Client: My target is a halobacterial output domain-containing protein from unclassified Halobacteriales: MASDDPLDDLYADDTPYDRERLVDTVGEFVQVDPDTGEPVQMAAFFDLDPKSQAVALLLYRQVAVELGEIAEDDVAVDALWVDKHSDGEEFEIIDHLYDFEFTTDSDGTMGFYVPRNRIVTALDYLERRA

My starting antibody Fv, with each chain numbered sequentially, is: VH: QVQLVQSGAEVKKPGSSVKVSCKASGYTFTDDLSHWVRQAPGQGLEWIGYIDPFDGITEYNQNFKDKATITADESTNTAYMELSSLRSEDTAFYFCARGTILLSYWGQGTTVTVSS VL: DIQLTQSPSSLSASVGDRVTMSCKSSQSLLNDPKGVVPLAWYQQKPGKAPKLLIYWNSNLVSGVPSRFSGSGSGTDFTLTISSLQPEDIATYYCHQSKSGHTFGGGTKLEIK

Consultant: All structures and binding effects here come from computational prediction, not from laboratory measurement.

Client: I'm considering ordering L:Gly35Arg. Does it bind better or worse than the starting design?

Consultant: Worse; predicted binding drops. L:Gly35, in CDR-L1, only grazes the target's Asp105. Arginine might seem a natural partner for that acid, but this candidate has no reliable pose. The loop may need glycine's small size or flexibility.

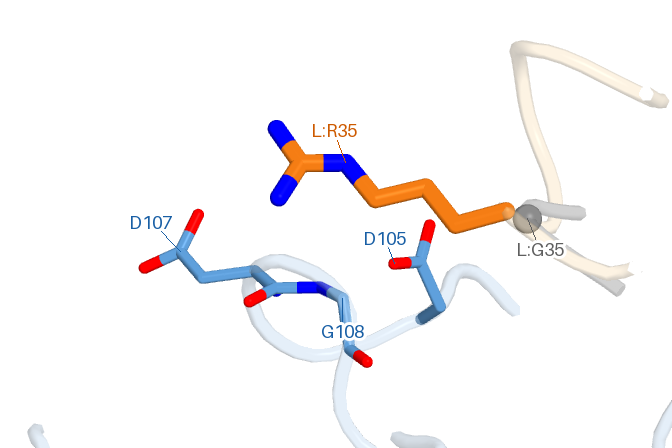
L:Gly35Arg near target Asp105, Asp107 and Gly108, with the old side chain gray, the new one orange and target residues blue. These views use one predicted model apiece and draw its polar contacts as dashes; a bond that most other predictions lack is treated as absent in the text.

Client: What does L:Asp32Asn do to affinity?

Consultant: Predicted affinity decreases. L:Asp32, also in CDR-L1, rests against the target's Tyr98 and hydrogen-bonds to it. Asparagine leaves the pose uncertain. The two are similar in shape, so the charged carboxylate may matter as the stronger hydrogen-bond acceptor.

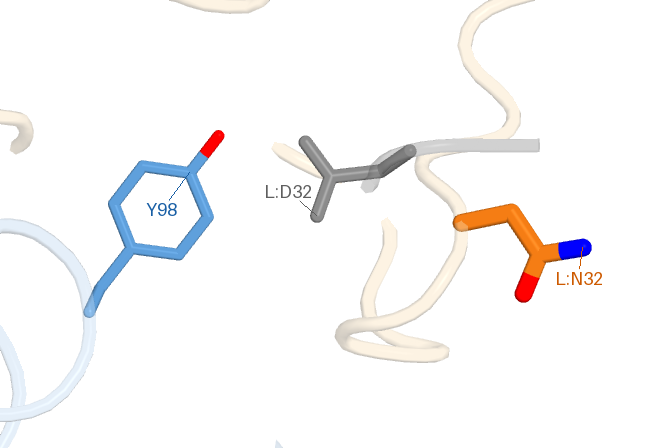
L:Asp32Asn beside target Tyr98, with the variant laid onto the earlier pose.

Client: Is the L:Trp56Phe version a better binder?

Consultant: No, they're predicted to be on par. Either ring at this CDR-L2 position lies against the target's Ile94, Tyr98 and Met110, so a smaller aromatic seems sufficient for this hydrophobic patch. The starting design remains the current lead.

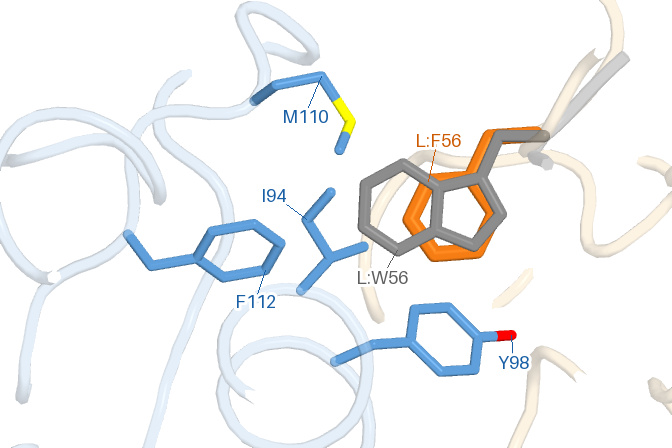
L:Trp56Phe with target Ile94, Tyr98, Met110 and Phe112.

Client: How would H:Asp31Ser affect complex formation?

Consultant: Complex formation is predicted to be favoured. In CDR-H1, H:Asp31 touches the target's Lys51 and forms a salt bridge with Arg129, but sits close to the negative Asp49. Serine keeps only the Asp49 contact. Relieving that repulsion apparently outweighs losing the bridge, and this candidate becomes the current lead.

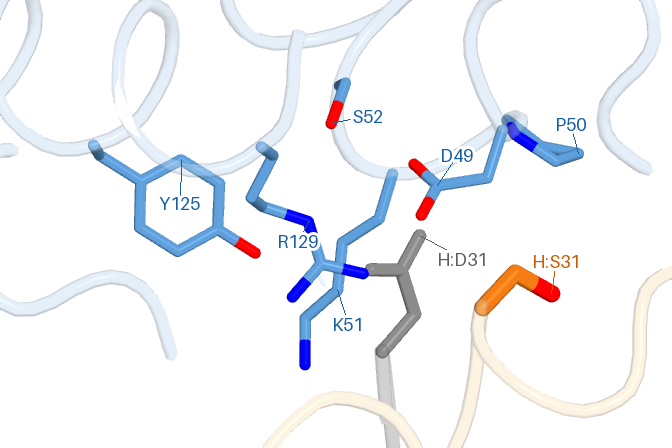
H:Asp31Ser with target Asp49, Lys51, Tyr125 and Arg129.

Client: I'm also weighing H:Thr100Asp. How does that candidate compare with the current lead?

Consultant: It's better; modelled binding improves. H:Thr100, in CDR-H3, touches the target's Asp95 and Asp99 and makes a backbone hydrogen bond to Asp95. Aspartate keeps that bond and adds a salt bridge to Lys51 and a hydrogen bond to His96. These seem to repay the cost of approaching two acids. The current lead is now H:Asp31Ser + H:Thr100Asp.

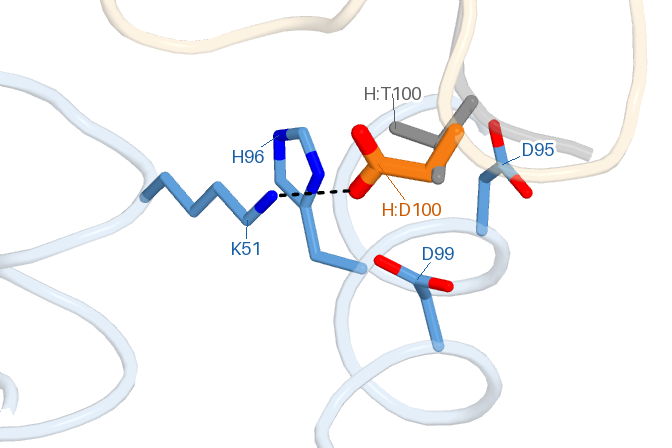
H:Thr100Asp among target Lys51, Asp95, His96 and Asp99.

Client: What is the effect of H:Gly99Val on affinity?

Consultant: None is discernible in the prediction. H:Gly99 just brushes the target's Asp95, whereas valine sits against both Glu92 and Asp95. There is room for it, but a nonpolar group probably gains little against acids. The current lead stays.

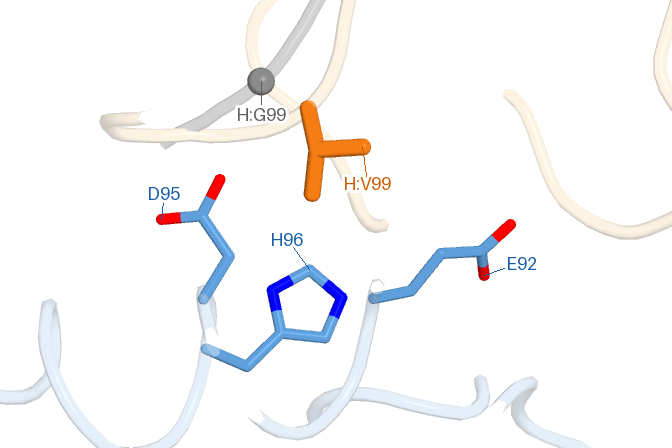
H:Gly99Val near target Glu92, Asp95 and His96.

Client: Does H:Phe54Met give a better binder than the current lead?

Consultant: No, it's predicted to be a poorer one. H:Phe54, in CDR-H2, lies against the target's Arg128 and Arg129, and methionine reaches both too. The contacts alone don't explain the drop, though an aromatic face can offer arginines cation–π interactions that methionine cannot.

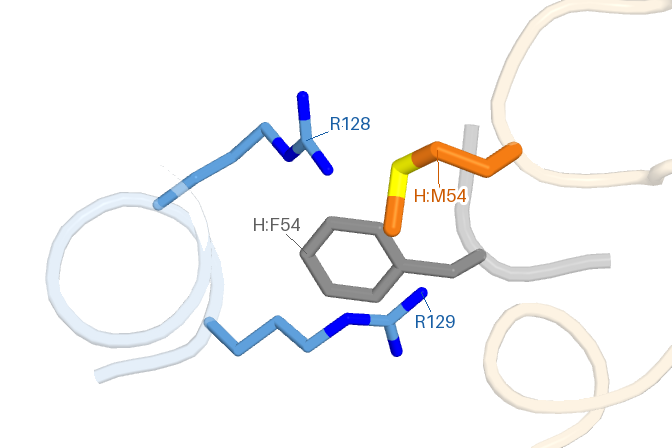
H:Phe54Met against target Arg128 and Arg129.

Client: What happens to complex formation with H:Leu102Ser?

Consultant: It is predicted to be strongly disfavoured. H:Leu102, in CDR-H3, presses against the target's Phe91 and Asp95 while its backbone bonds to Asp95. With serine, no dependable pose emerges. Serine has the same backbone groups, so leucine's hydrophobic bulk is probably what holds the loop in place.

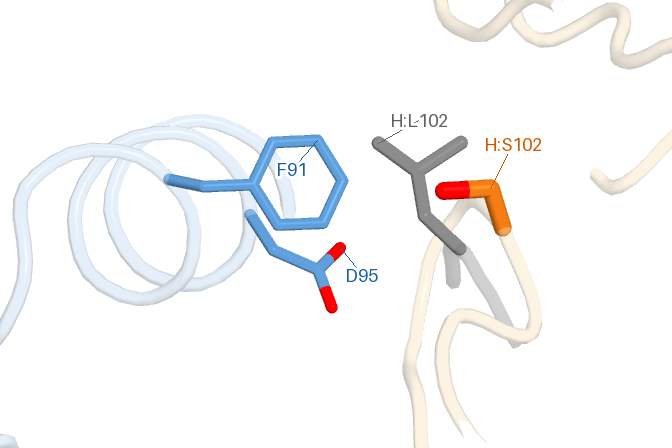
H:Leu102Ser by target Phe91 and Asp95, with the variant laid onto the earlier pose.

Client: If I order H:Asp100His, should I expect better or worse binding?

Consultant: Worse; computed binding drops. Histidine keeps the backbone bond to the target's Asp95 and hydrogen-bonds to Lys51 and Asp99, but gives up the Lys51 salt bridge and the His96 bond. Escaping the neighbouring negative charges apparently doesn't compensate.

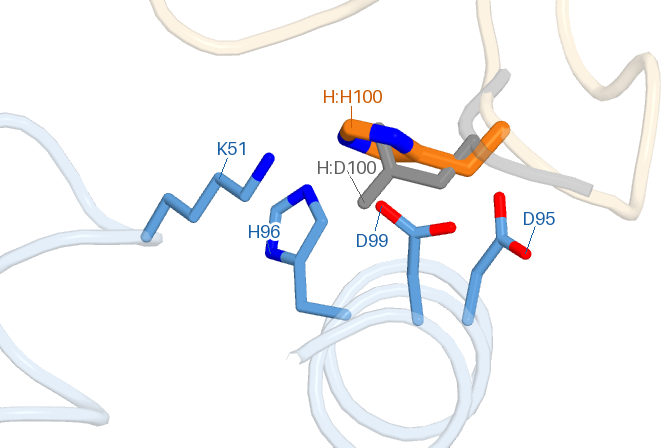
H:Asp100His among target Lys51, Asp95, His96 and Asp99.

Client: How does L:Lys34Gly change affinity?

Consultant: Affinity is expected to decrease. L:Lys34 reaches from CDR-L1 to hydrogen-bond with the target's Thr103 and the backbone of Tyr98 and Phe100. Glycine replaces all this with a backbone bond to Asp105, probably a poor trade for a long side chain that ties several residues together.

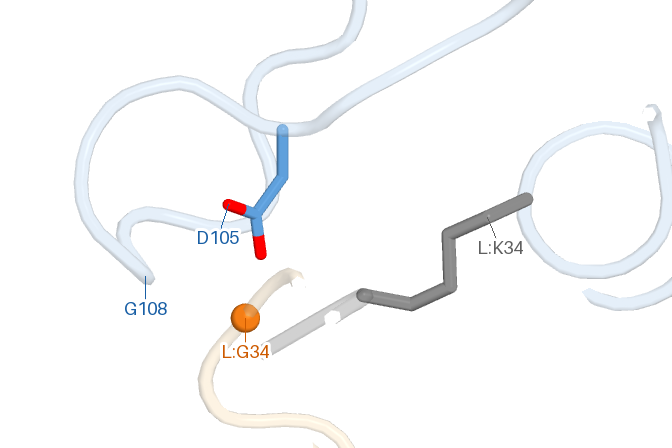
L:Lys34Gly near target Asp105 and Gly108, with the old binder laid onto the new pose.

Client: Is L:Ser97Arg an improvement on the current lead?

Consultant: No, the prediction makes it a poorer binder. L:Ser97, in CDR-L3, makes glancing contact with the target's Tyr98. Arginine merely skims Asp99 without forming a salt bridge, so it may bring bulk and charge with no real partner.

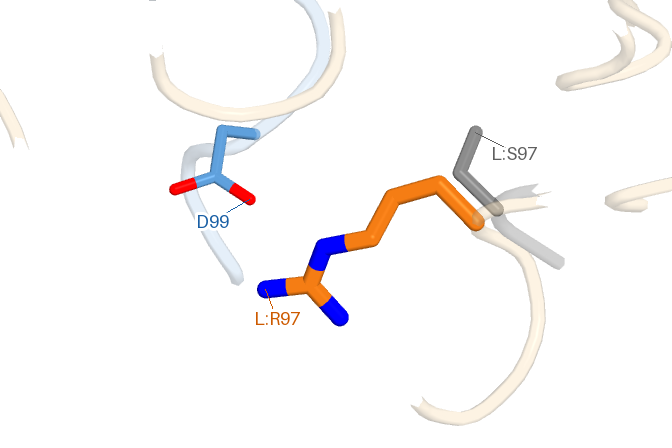
L:Ser97Arg near target Asp99.

Client: What do you predict for complex formation with H:Asp32His?

Consultant: It should be essentially unaffected. H:Asp32, in CDR-H1, hydrogen-bonds to the target's His96, while histidine leans on Glu92 instead. The exchange looks even, and the current lead is unchanged.

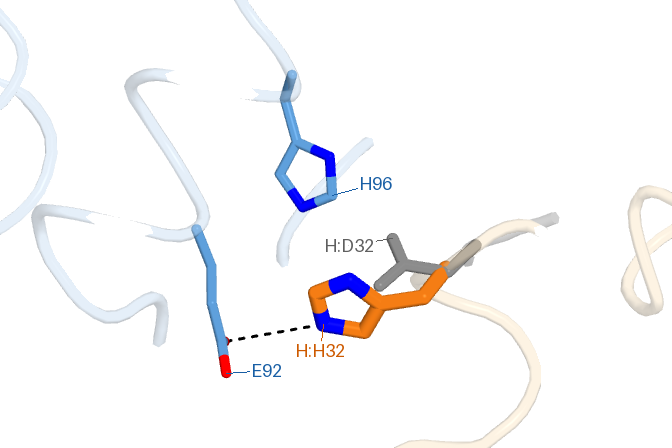
H:Asp32His with target Glu92 and His96.

Client: And H:Asp32Lys, better or worse?

Consultant: Worse; binding is predicted to drop. Lysine trades the hydrogen bond to the target's His96 for salt bridges with Glu92 and Asp95. That looks attractive, and the contacts don't explain the loss. New salt bridges evidently don't guarantee a better prediction.

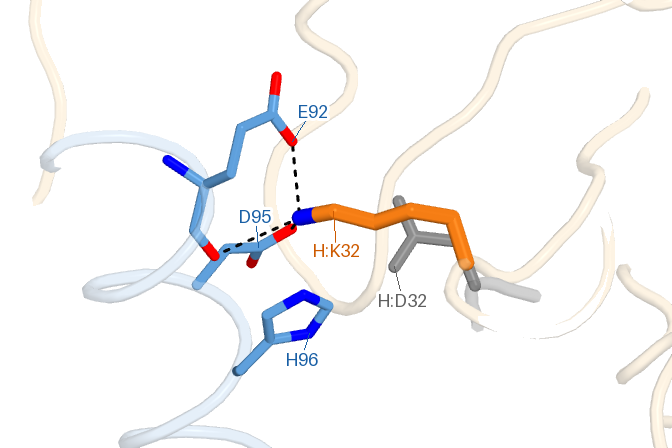
H:Asp32Lys with target Glu92, Asp95 and His96.

Client: How do you assess the effect of L:Ser97Phe on affinity?

Consultant: Predicted affinity increases. Where serine hardly reaches the target's Tyr98, phenylalanine settles against it, joining L:Asp32, L:Lys34 and L:Trp56 around that residue. Given the arginine result, the benefit probably comes from aromatic packing rather than size alone. This mutation joins the current lead.

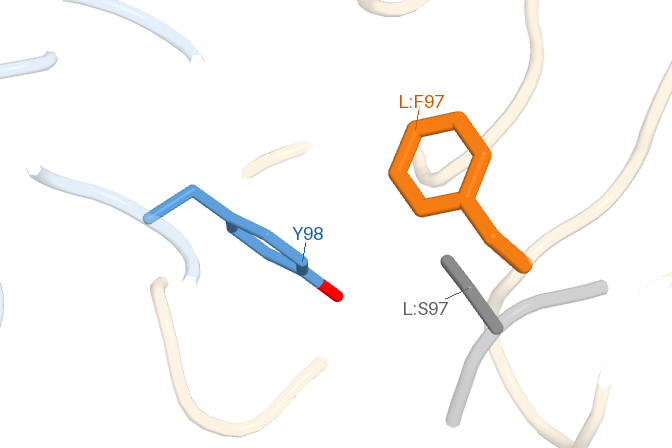
L:Ser97Phe beside target Tyr98.

Client: Is the L:Pro33Phe version the better binder?

Consultant: No, it's predicted to be far poorer. L:Pro33 lies at the edge of the target's Asp105. Phenylalanine finds contacts with Thr103, Thr104 and Arg118, but neighbouring L:Asp32 loses its hold on Tyr98. Proline's rigidity may keep CDR-L1 in the shape that contact needs.

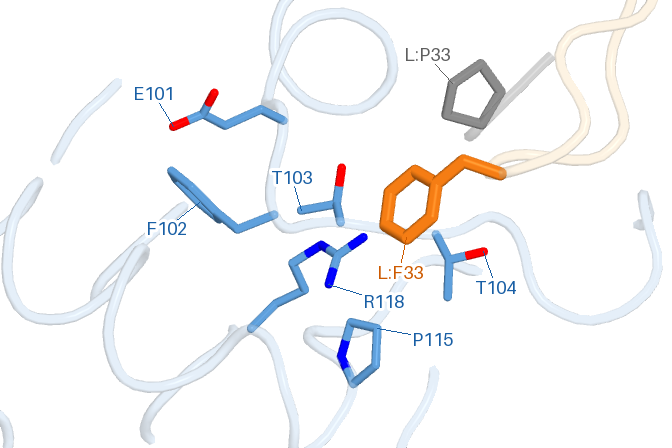
L:Pro33Phe near target Thr103, Thr104 and Arg118, with the old binder laid onto the new pose.

Client: What would H:Asp100Ile do to complex formation?

Consultant: The prediction disfavours it heavily. Isoleucine retains the backbone bond to the target's Asp95 and touches His96 and Asp99, but loses the Lys51 salt bridge and its hydrogen bond to His96. A purely nonpolar side chain seems ill suited to such charged surroundings.

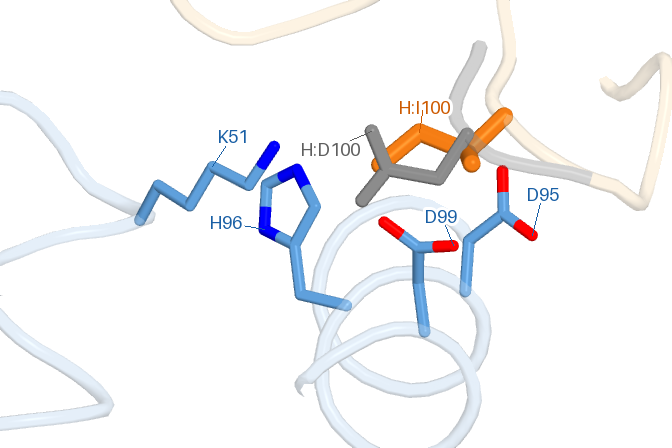
H:Asp100Ile among target Lys51, Asp95, His96 and Asp99.

Client: Does H:Ile101Leu bind better or worse than the current lead?

Consultant: Worse; expected binding drops. Both isomers in CDR-H3 touch the target's Tyr98 and Asp99 and make a backbone bond to Asp95, so the contacts offer no explanation. Isoleucine's branching near the backbone may suit the loop better.

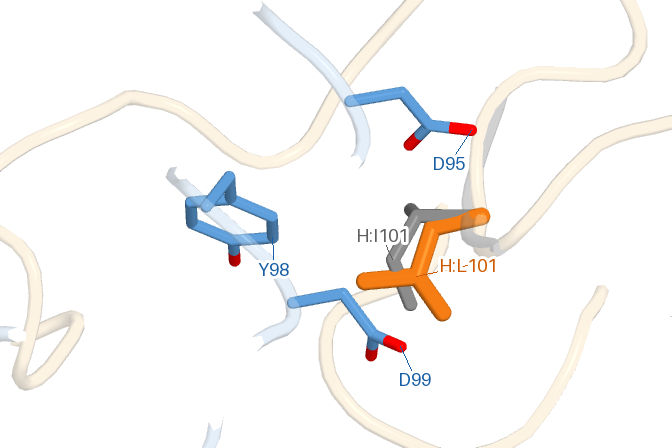
H:Ile101Leu with target Asp95, Tyr98 and Asp99.

Client: Which design comes out best overall?

Consultant: H:Asp31Ser + H:Thr100Asp + L:Ser97Phe. It is predicted to bind far better than the starting design, with moderate confidence in the modelled interface.

Its sequence is: VH: QVQLVQSGAEVKKPGSSVKVSCKASGYTFTSDLSHWVRQAPGQGLEWIGYIDPFDGITEYNQNFKDKATITADESTNTAYMELSSLRSEDTAFYFCARGDILLSYWGQGTTVTVSS VL: DIQLTQSPSSLSASVGDRVTMSCKSSQSLLNDPKGVVPLAWYQQKPGKAPKLLIYWNSNLVSGVPSRFSGSGSGTDFTLTISSLQPEDIATYYCHQFKSGHTFGGGTKLEIK

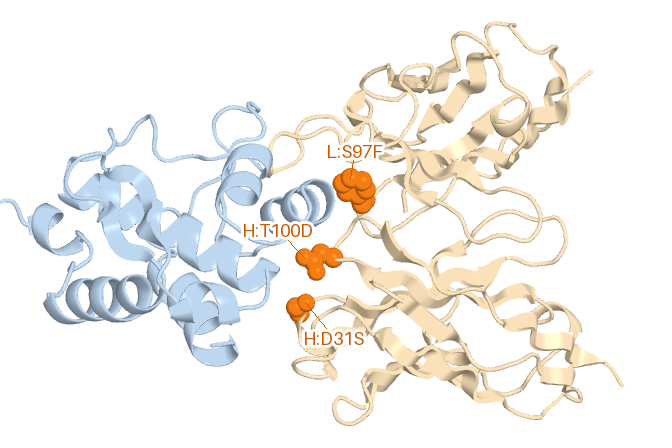
The final complex, with the target pale blue, the binder pale orange and the side chains that differ from the start as orange spheres.

Client: What does this target want from a binder?

Consultant: The predictions favour a grip on its helical stretch from Phe91 to Asp99. CDR-H3 bonds to Asp95 through its backbone, and does best with aspartate at H:100 to engage Lys51 and His96, isoleucine at H:101 and bulky, hydrophobic leucine at H:102. Around the target's Tyr98, they favour aspartate at L:32, lysine at L:34, phenylalanine at L:97 and either tryptophan or phenylalanine at L:56. At the edge, an aromatic at H:54 suits Arg128 and Arg129, and neutral serine at H:31 suits Asp49.

They argue against replacing L:Pro33 or L:Gly35 with bulky residues, putting a nonpolar side chain at H:100, or shrinking H:102. Adding positive charge just because target acids are nearby is also unpromising, since it lowers predicted binding at L:35, L:97 and H:32.